# Designing an antibody Fv against Prp

The target is the ribosomal processing cysteine protease Prp from Exiguobacterium: MIRVTVRRDETKSIRSVEVTGHANFAEPGSDLVCAGVSAIIFGAYNAVEVLAGQSLLVEMADKTEGGYFYVETYPDLSPEDMTRTQLLLEGMIVQLDTVAQSYGDYIQIEQ

The starting Fv, with heavy (HC) and light (LC) chains each numbered sequentially: VH: EVQLLESGGGLVQPGGSLRLSCAASGFTISNAVMSWVRQAPGKGLEWVSAINFIINKIYYADSVKGRFTISRDNSKNTLYLQMNSLRAEDTAVYYCAKQRRRTYYWGQGTLVTVSS VL: DIQMTQSPSSLSASVGDRVTITCRASQSISQSLNWYQQKPGKAPKLLIYAASSLESGVPSRFSGSGSGTDFTLTISSLQPEDFATYYCQQQGAFGRWTFGQGTKVEIK

Modelled complex:
């Protein structure tokens, strides 16, 4: 089970996104879910840097219980930089939710 | 448990070269943001270089740009710092560091002395 | 690079004193600031992260405050084991984390 945990502040802005775990390797479709989630999260991280000019705080590691990916935003960005950053991160959540709608047994999003 | 062990320090003459190694255990170095930080004797900490695995970007402090090269060997889980054209002001303890969220895990350091 | 300036460069204080160290960044770094303690011959030890968050196992007499460009480390009641040099470090820019020049705390 891949778990996506989204933390928001009082304005509903995304402060962090944590992705942990993995799909069960033996089940049909599990490899596709892991590949899709990886493409979405790494693509979004890079898009924030390229398109919003923001290098988000990032950590990724292999854990004994599966993969780990963490990104965190800086709260005092200019309104313009924050708007672009949030749009790209919301897009990432929409894409992850699209995968979760089709593969709910392999990925869940907690907000 | 994250462990970082630096090696390859020593005495070298100005204009010389050294390669520092940082052997990592407890994590996969190709999945980490890694840095080199140095401390000259009796002085403060100075960031030297970093590598971001996600975007394949490498960063250098202005004081070392063009002379130092950060790299890694994923098969050995080892980070390197190639130091060329060494100067007396490069004399320092060199630390390897792994980013964990907003902080570092630090190695023990290796001493580089640049003198005639 | 973001320049970090600490004040004072050194101070002397008695056990039980309240000690305050400041750090200024050359541009806004939000709350992306750490405080480290370093004793001679040792690697730096994290005390405070994200400007005000206390690292696990660090005594509650240590506290941090500030946002933007001006930050403060406070030791509410100085203890003999607090003799050390203290550094601020910015982590605003990915992989370009710079340090203040240090504040040496000497106990009278």
């Amino acid at each position: 089970m891949i778990r996506v945990t989204v933390r928001r502040d009082e304005t509903k802005s995304i402060r962090s996104v944590e992705v942990t775990g993995h799909a069960n390797f033996a089940e049909p479709g599990s490899d596709l879910v892991c590949a899709g989630v990886s493409a979405i999260i790494f693509g979004a991280y890079n898009a924030v840097e390229v398109l919003a000019g923001q290098s988000l705080l990032v950590e990724m590691a292999d854990k004994t219980e599966g993969g780990y990916f963490y990104v965190e935003t800086y709260p005092d960005l200019s309104p313009e930089d924050m708007t672009r950053t949030q749009l790209l991160l919301e897009g990432m959540i929409v894409q992850l939710d699209t995968v979760a709608q089709s593969y709910g047994d392999y990925i869940q999003i907690e907000q | 448990e994250v462990q970082l062990l630096e090696s390859g320090g020593g005495l070298v003459q100005p204009g010389g070269s050294l390669r520092l190694s940082c052997a990592a255990s407890g994590f996969t170095i190709s999945n980490a943001v890694m840095s080199w930080v140095r401390q000259a004797p009796g002085k403060g900490l100075e960031w030297v270089s970093a590598i971001n695995f996600i975007i394949n970007k490498i960063y250098y402090a202005d004081s070392v740009k063009g002379r130092f090269t950060i790299s890694r060997d994923n098969s050995k889980n080892t980070l390197y710092l190639q130091m060329n054209s060494l100067r007396a002001e490069d004399t320092a303890v060199y630390y390897c560091a792994k980013q964990r969220r907003r902080t570092y895990y630090w190695g023990q350091g290796t001493l580089v002395t640049v003198s005639s | 690079d973001i320049q970090m300036t600490q004040s004072p460069s050194s101070l002397s204080a008695s056990v039980g004193d309240r000690v305050t160290i400041t750090c200024r960044a050359s541009q806004s770094i939000s709350q992306s600031l750490n405080w480290y303690q370093q004793k001679p011959g040792k690697a730096p030890k994290l005390l405070i992260y994200a400007a005000s968050s206390l690292e696990s196992g660090v005594p509650s007499r240590f506290s941090g405050s500030g946002s933007g460009t001006d930050f403060t480390l406070t030791i509410s009641s100085l203890q003999p084991e607090d003799f050390a040099t203290y550094y601020c470090q910015q982590q605003g820019a990915f992989g370009r984390w710079t340090f203040g020049q240090g504040t040496k705390v000497e106990i009278k």

Every structure and outcome here is a computed prediction, and none has been measured in an experiment.

## Step 1

Q: The starting design has no reliable pose, so its contacts are unknown. What comes of leucine in place of HC Val33 and methionine in place of HC Tyr59?

A: The pair is computed to be unfavorable. The pose stays uncertain, leaving no contacts to explain why, and the starting design remains the baseline.

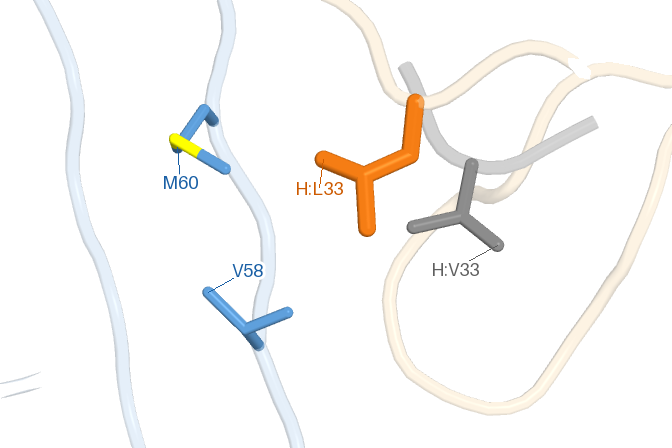
Leucine in place of HC Val33 near target Val58 and Met60, with the old side chain gray, the new one orange and the target blue. Dashes in these pictures mark polar contacts in a single prediction; the discussion ignores those that don't recur across predictions.

## Step 2

Q: With contacts still unknown, what about tyrosine in place of HC Arg102 and arginine in place of LC Ile29?

A: These mutations are computed to be favorable and enter the baseline. A pose emerges, with HC Tyr102 against the target's Leu57 and Tyr74, while LC Arg29 finds no lasting partner. A ring plausibly suits that nonpolar patch, though neither mutation is tested alone.

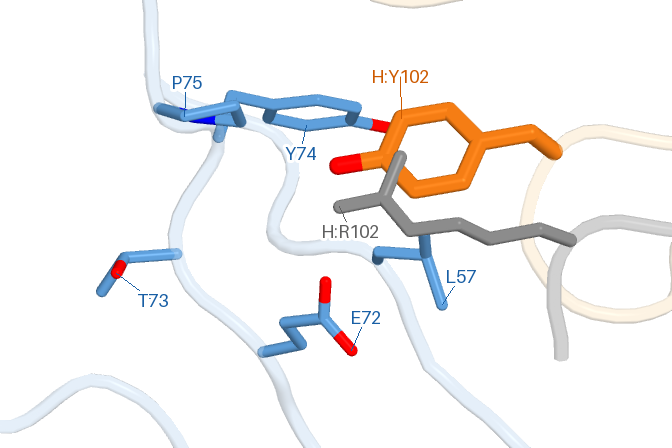
Tyrosine in place of HC Arg102, with target Leu57 and Tyr74.

## Step 3

Q: HC Asn52 hydrogen-bonds to target Tyr45 and HC Tyr59 to target Glu49, while HC Thr28 makes no regular contact. How do lysine in place of HC Thr28, proline in place of HC Asn52 and arginine in place of HC Tyr59 fare?

A: The set is computed to be strongly unfavorable and is dropped. No dependable pose remains. Proline cannot supply asparagine's hydrogen bond, which is one possible cause.

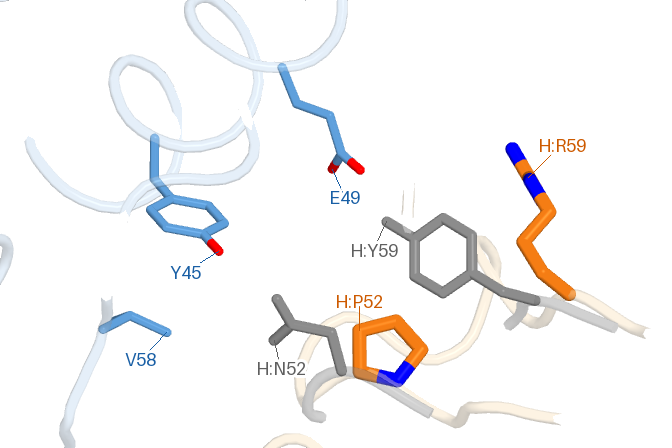
Proline at HC 52 and arginine at HC 59, overlaid on the baseline pose with target Tyr45 and Glu49.

## Step 4

Q: Besides HC Asn52's bond to target Tyr45, HC Ile54 touches target Phe42, Val58 and Met60, and HC Tyr102 touches target Leu57 and Tyr74. What follows from leucine in place of both HC Asn52 and HC Ile54, with isoleucine in place of HC Tyr102?

A: The result is computed to be highly unfavorable, and the baseline stands. The pose becomes uncertain. A polar group, a ring and a side chain's branching all change, so the cause cannot be singled out.

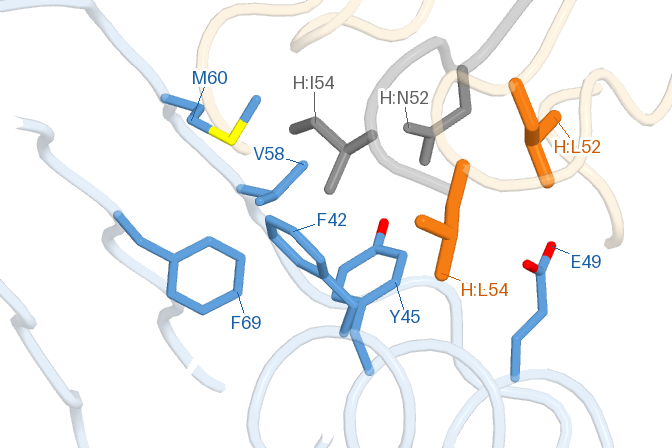
Leucines at HC 52 and HC 54, overlaid on the baseline pose with target Phe42, Tyr45 and Val58.

## Step 5

Q: HC Ile55 rests on target Tyr45, and LC Ala93 grazes target Gly53 to Ser55. LC Phe94 contacts target Glu49 and Gly53, with a backbone hydrogen bond to Ser55. What about phenylalanine in place of HC Ile55, valine in place of LC Ala93 and tryptophan in place of LC Phe94?

A: Computed to be strongly favorable, the trio joins the baseline. HC Phe55 covers the target's Phe42, Gly43 and Asn46. LC Val93 meets target Gly53, and LC Trp94 lies on target Glu49 and Val50, keeping the backbone bond.

Nearby, HC Phe53 gains target Phe42, Val58 and Met60, while HC Ile54 loses target Met60 and LC Ser32 loses target Tyr74. The larger side chains probably bury more surface.

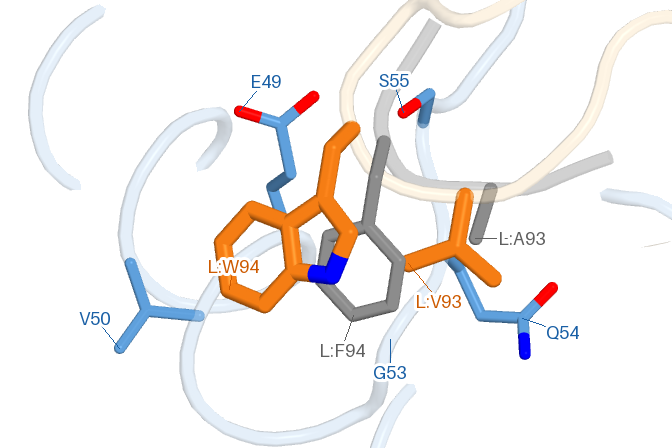
Valine at LC 93 and tryptophan at LC 94, with target Glu49, Val50, Gly53 and Ser55.

## Step 6

Q: HC Tyr102 now touches target Leu57 and hydrogen-bonds to Glu72, and LC Ser30 hydrogen-bonds to target Asp76. What happens with arginine in place of HC Tyr102 and glycine in place of LC Ser30?

A: This is computed to be very unfavorable and is set aside. The Fv can no longer be placed reliably. Losing either the ring or the serine hydroxyl could be responsible.

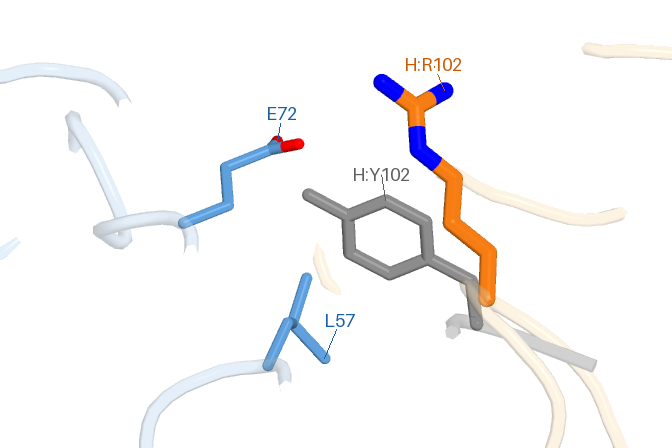
Arginine at HC 102, overlaid on the baseline pose with target Leu57 and Glu72.

## Step 7

Q: HC Ile54 sits among the target's Phe42, Tyr45, Val58 and Phe69. What does serine in place of HC Ile54 do?

A: This lone mutation is computed to be strongly unfavorable and is not kept. No clear pose survives. Small, polar serine probably leaves a hydrophobic hollow unfilled.

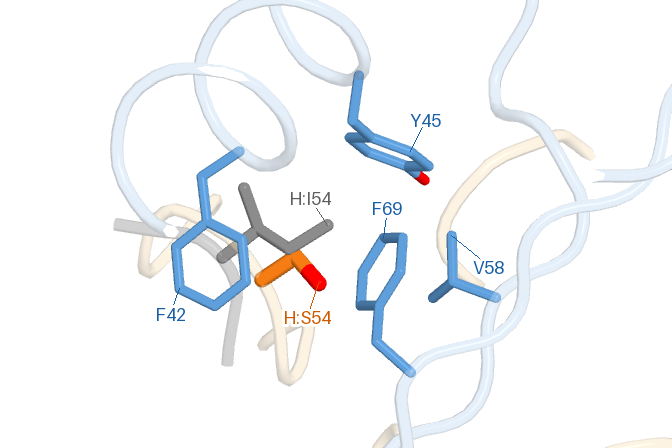
Serine at HC 54, overlaid on the baseline pose with target Phe42, Tyr45, Val58 and Phe69.

## Step 8

Q: HC Asn31 touches target Met60, while LC Arg29 now hydrogen-bonds to target Gln54 and leans on Tyr74. How do valine in place of HC Asn31 and tryptophan in place of LC Arg29 compare?

A: They are computed to be unfavorable, so the baseline holds. HC Val31 reaches target Met60 and Asp62, but LC Trp29 has no persistent contact. Hydrogen bonds to target Asp76 are lost from LC Ser28 and the LC Ser30 backbone, and gained by LC Ser32. The disturbed light-chain loop may outweigh the gains.

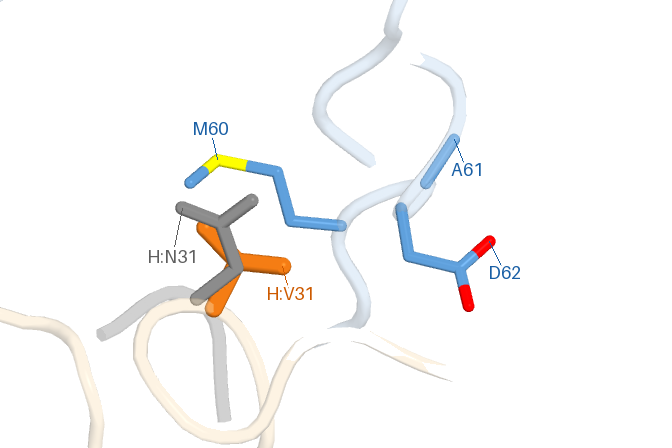
Valine in place of HC Asn31, with target Met60 and Asp62.

## Step 9

Q: HC Phe55 covers target Phe42, Gly43 and Asn46. What about valine in place of HC Phe55?

A: The mutation is computed to be unfavorable and is discarded. HC Val55 touches target Tyr45 instead, as isoleucine did. HC Ile54 gains target Glu59 and Met60, but HC Phe53 loses target Phe42, Val58 and Met60. The ring at HC 55 therefore seems to help seat its neighbors.

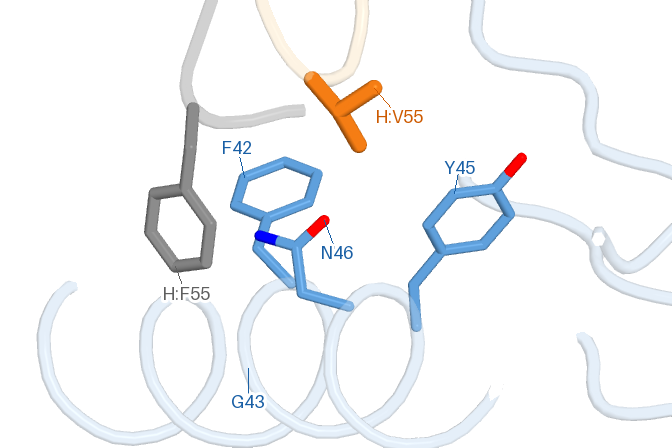
Valine in place of HC Phe55, with target Phe42, Gly43, Tyr45 and Asn46.

## Step 10

Q: HC Phe53 spans target Phe42, Val58 to Met60 and Phe69, beside HC Ile54 in its hollow. HC Arg101 forms a salt bridge with target Glu59, hydrogen-bonds to Tyr68 and touches Tyr70. What follows from isoleucine in place of HC Phe53, leucine in place of HC Ile54 and threonine in place of HC Arg101?

A: The combination is computed to be highly unfavorable and goes no further. Its pose is unresolved, perhaps because the hydrophobic cluster is reshaped just as a charge pair is removed.

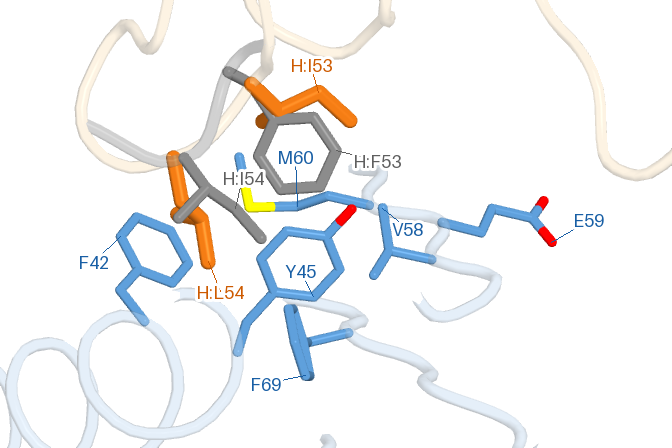
Isoleucine at HC 53 and leucine at HC 54, overlaid on the baseline pose with target Phe42, Val58 and Phe69.

## Step 11

Q: HC Lys57 hydrogen-bonds to target Asn46 and pairs with Glu49. LC Gln31 touches target Pro75, and LC Gln91 brushes target Ser55 and Tyr74. What about leucine in place of HC Lys57, methionine in place of LC Gln31 and phenylalanine in place of LC Gln91?

A: Together they are computed to be strongly unfavorable, and none is retained. No trustworthy pose results. Each replaces a polar group with a nonpolar one, and the missing lysine charge is a plausible contributor.

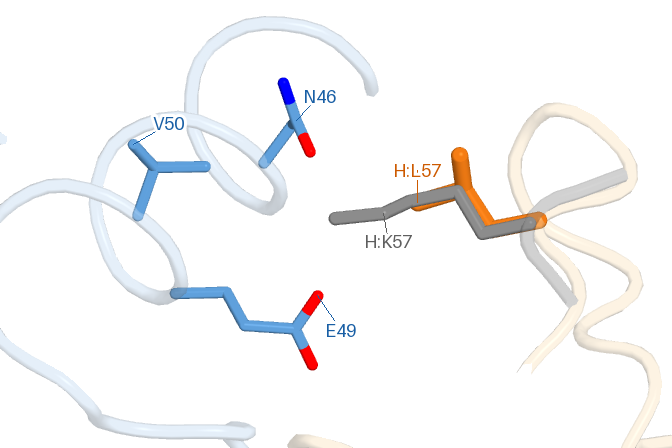
Leucine at HC 57, overlaid on the baseline pose with target Asn46 and Glu49.

## Step 12

Q: HC Arg101 engages target Glu59, Tyr68 and Tyr70, and LC Ser28 hydrogen-bonds to target Asp76. How do valine in place of HC Arg101 and histidine in place of LC Ser28 fare?

A: The baseline stays, as the pair is computed to be very unfavorable. The pose is again uncertain. Like threonine, valine lacks arginine's reach and charge, although the histidine may also matter.

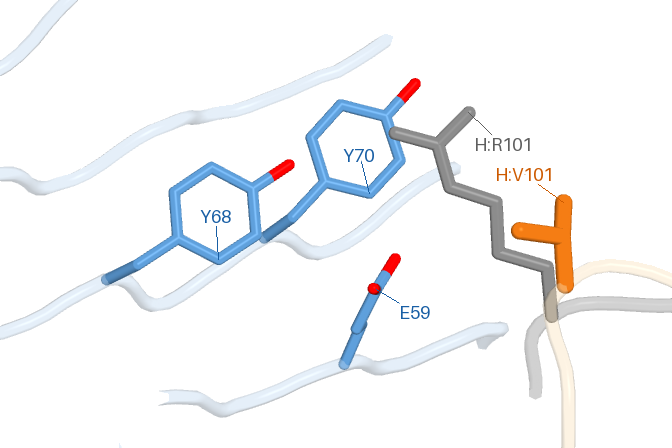
Valine at HC 101, overlaid on the baseline pose with target Glu59, Tyr68 and Tyr70.

## Step 13

Q: HC Phe55 lies across target Phe42, Gly43 and Asn46. What does asparagine in place of HC Phe55 do?

A: It is computed to be strongly unfavorable, a larger setback than valine, and phenylalanine stays. HC Asn55 only skims target Asn46. HC Phe53 loses target Phe42 and Phe69, and HC Lys57 loses its salt bridge. This site appears to need both bulk and nonpolar character.

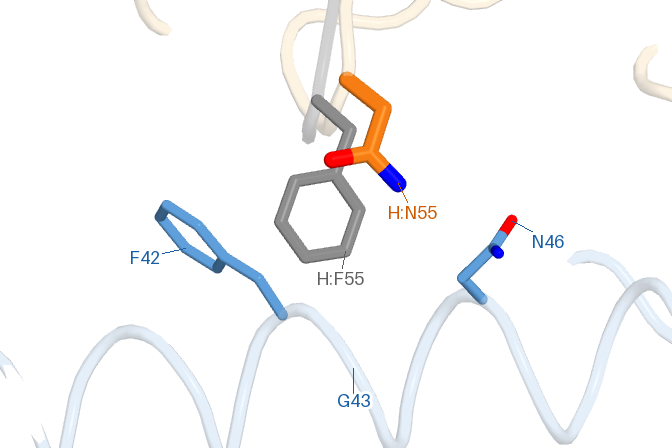
Asparagine in place of HC Phe55, with target Phe42, Gly43 and Asn46.

## Step 14

Q: HC Lys57 engages target Asn46 and Glu49, LC Gln31 meets target Pro75, and LC Gln91 grazes target Ser55 and Tyr74. What about isoleucine in place of both HC Lys57 and LC Gln31, with asparagine in place of LC Gln91?

A: This set is computed to be highly unfavorable and is dropped. Placement is unreliable even with LC 91 still polar, which casts suspicion on the other two positions.

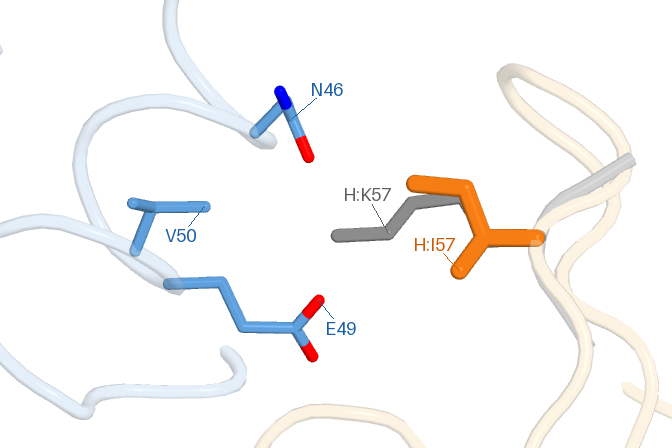
Isoleucine at HC 57, overlaid on the baseline pose with target Asn46 and Glu49.

## Step 15

Q: HC Lys57 hydrogen-bonds to target Asn46 and forms a salt bridge with Glu49. What comes of methionine in place of HC Lys57 alone?

A: The mutation is computed to be strongly unfavorable, so lysine remains. No settled pose appears. Methionine is similarly long and flexible, suggesting that the charged amine is what counts. That could also explain steps 11 and 14.

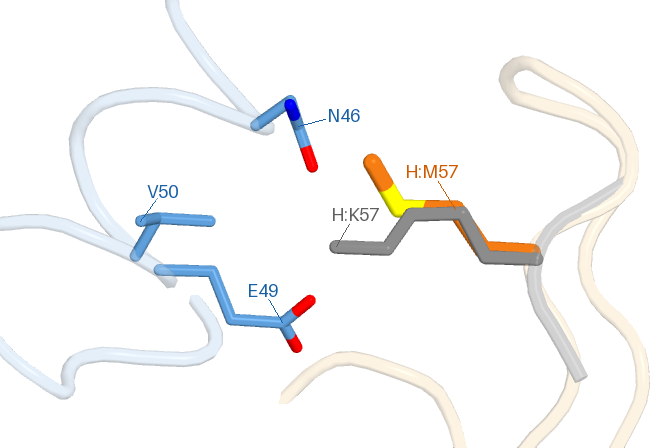
Methionine at HC 57, overlaid on the baseline pose with target Asn46 and Glu49.

## Step 16

Q: HC Val33 brushes target Val58, HC Phe55 covers target Phe42, Gly43 and Asn46, and the LC Gly95 backbone hydrogen-bonds to target Ser55. What follows from proline in place of both HC Val33 and LC Gly95, with leucine in place of HC Phe55?

A: Computed to be very unfavorable, the variant leaves the baseline unchanged. Its pose is undetermined. Proline restricts the backbone and has no amide hydrogen, so distorted loops may compound the loss of the ring.

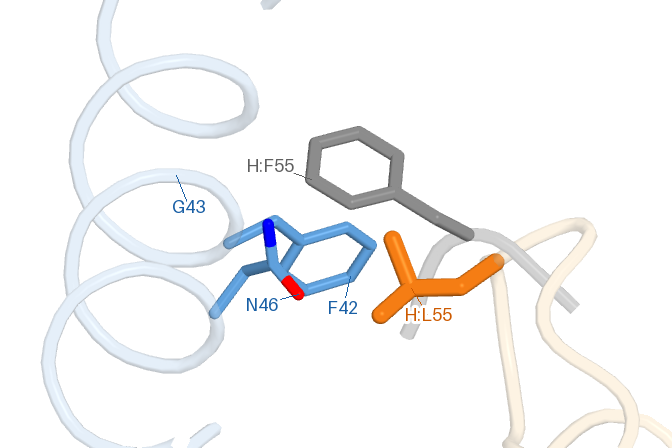
Leucine at HC 55, overlaid on the baseline pose with target Phe42, Gly43 and Asn46.

## Step 17

Q: HC Phe53 spans target Phe42, Val58 to Met60 and Phe69. HC Arg100 lightly touches target Glu59, as LC Gln91 does target Ser55 and Tyr74. What about tryptophan in place of both HC Phe53 and LC Gln91, with asparagine in place of HC Arg100?

A: The trio is computed to be strongly unfavorable and is not adopted. No credible pose remains. The tryptophans may crowd their sites, and a positive charge near target Glu59 disappears.

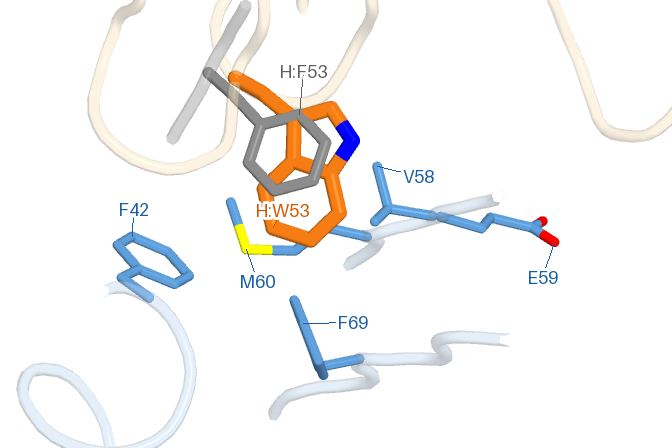
Tryptophan at HC 53, overlaid on the baseline pose with target Phe42, Val58, Met60 and Phe69.

## Step 18

Q: LC Ala51 has no consistent contact with the target. What does leucine in place of LC Ala51 do?

A: It is computed to be favorable and becomes part of the baseline. LC Leu51 rests against target Asp76, and HC Tyr102 regains target Tyr74. The longer side chain probably fills a gap at the edge of the interface.

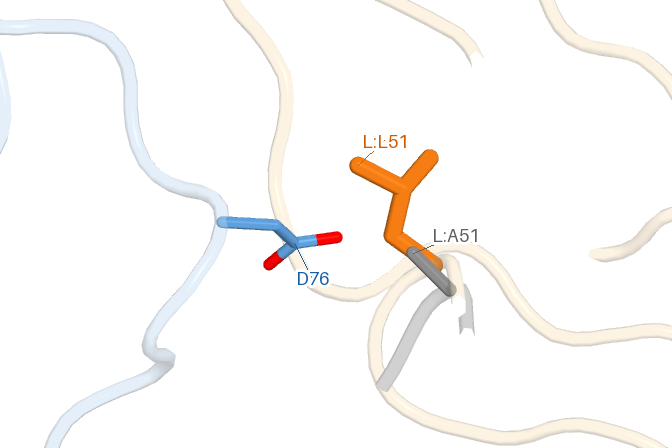
Leucine in place of LC Ala51 beside target Asp76, with the earlier binder overlaid on the new pose.

## The resulting design

The best design overall comes from step 18: VH: EVQLLESGGGLVQPGGSLRLSCAASGFTISNAVMSWVRQAPGKGLEWVSAINFIFNKIYYADSVKGRFTISRDNSKNTLYLQMNSLRAEDTAVYYCAKQRRYTYYWGQGTLVTVSS VL: DIQMTQSPSSLSASVGDRVTITCRASQSRSQSLNWYQQKPGKAPKLLIYALSSLESGVPSRFSGSGSGTDFTLTISSLQPEDFATYYCQQQGVWGRWTFGQGTKVEIK

It carries HC Phe55 and Tyr102, with LC Arg29, Leu51, Val93 and Trp94. It is computed to be far more favorable than the start, though its interface is predicted with only moderate confidence.

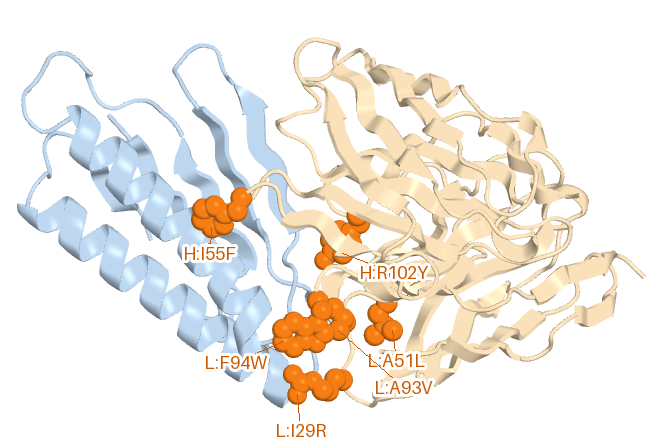
The final complex, with the target pale blue, the binder pale orange and side chains that differ from the start as orange spheres.

## What this target wants

The predictions favor a hydrophobic HC loop, with Phe53, Ile54 and Phe55, over the surface around the target's Phe42, Val58 and Phe69. They also favor a positive charge at HC 57, facing target Asn46 and Glu49. Single mutations support HC 54, 55 and 57 directly, along with leucine at LC 51.

Other preferences rest on contacts and combined mutations. HC Arg100 and Arg101 pair with target Glu59, HC Asn52 and Tyr59 hydrogen-bond to target Tyr45 and Glu49, and HC Tyr102 covers target Leu57 and Tyr74. LC Trp94 lies over target Glu49, Val50 and Gly53, while LC backbone groups bond to target Gly53, Ser55 and Asp76. LC Arg29 pairs with target Asp81, although it sits close to the like-charged Arg84.

The predictions argue against small or polar side chains at HC 54 and 55 and against removing the charge at HC 57. Less directly, they discourage replacing HC Arg101 or putting proline into the contact loops.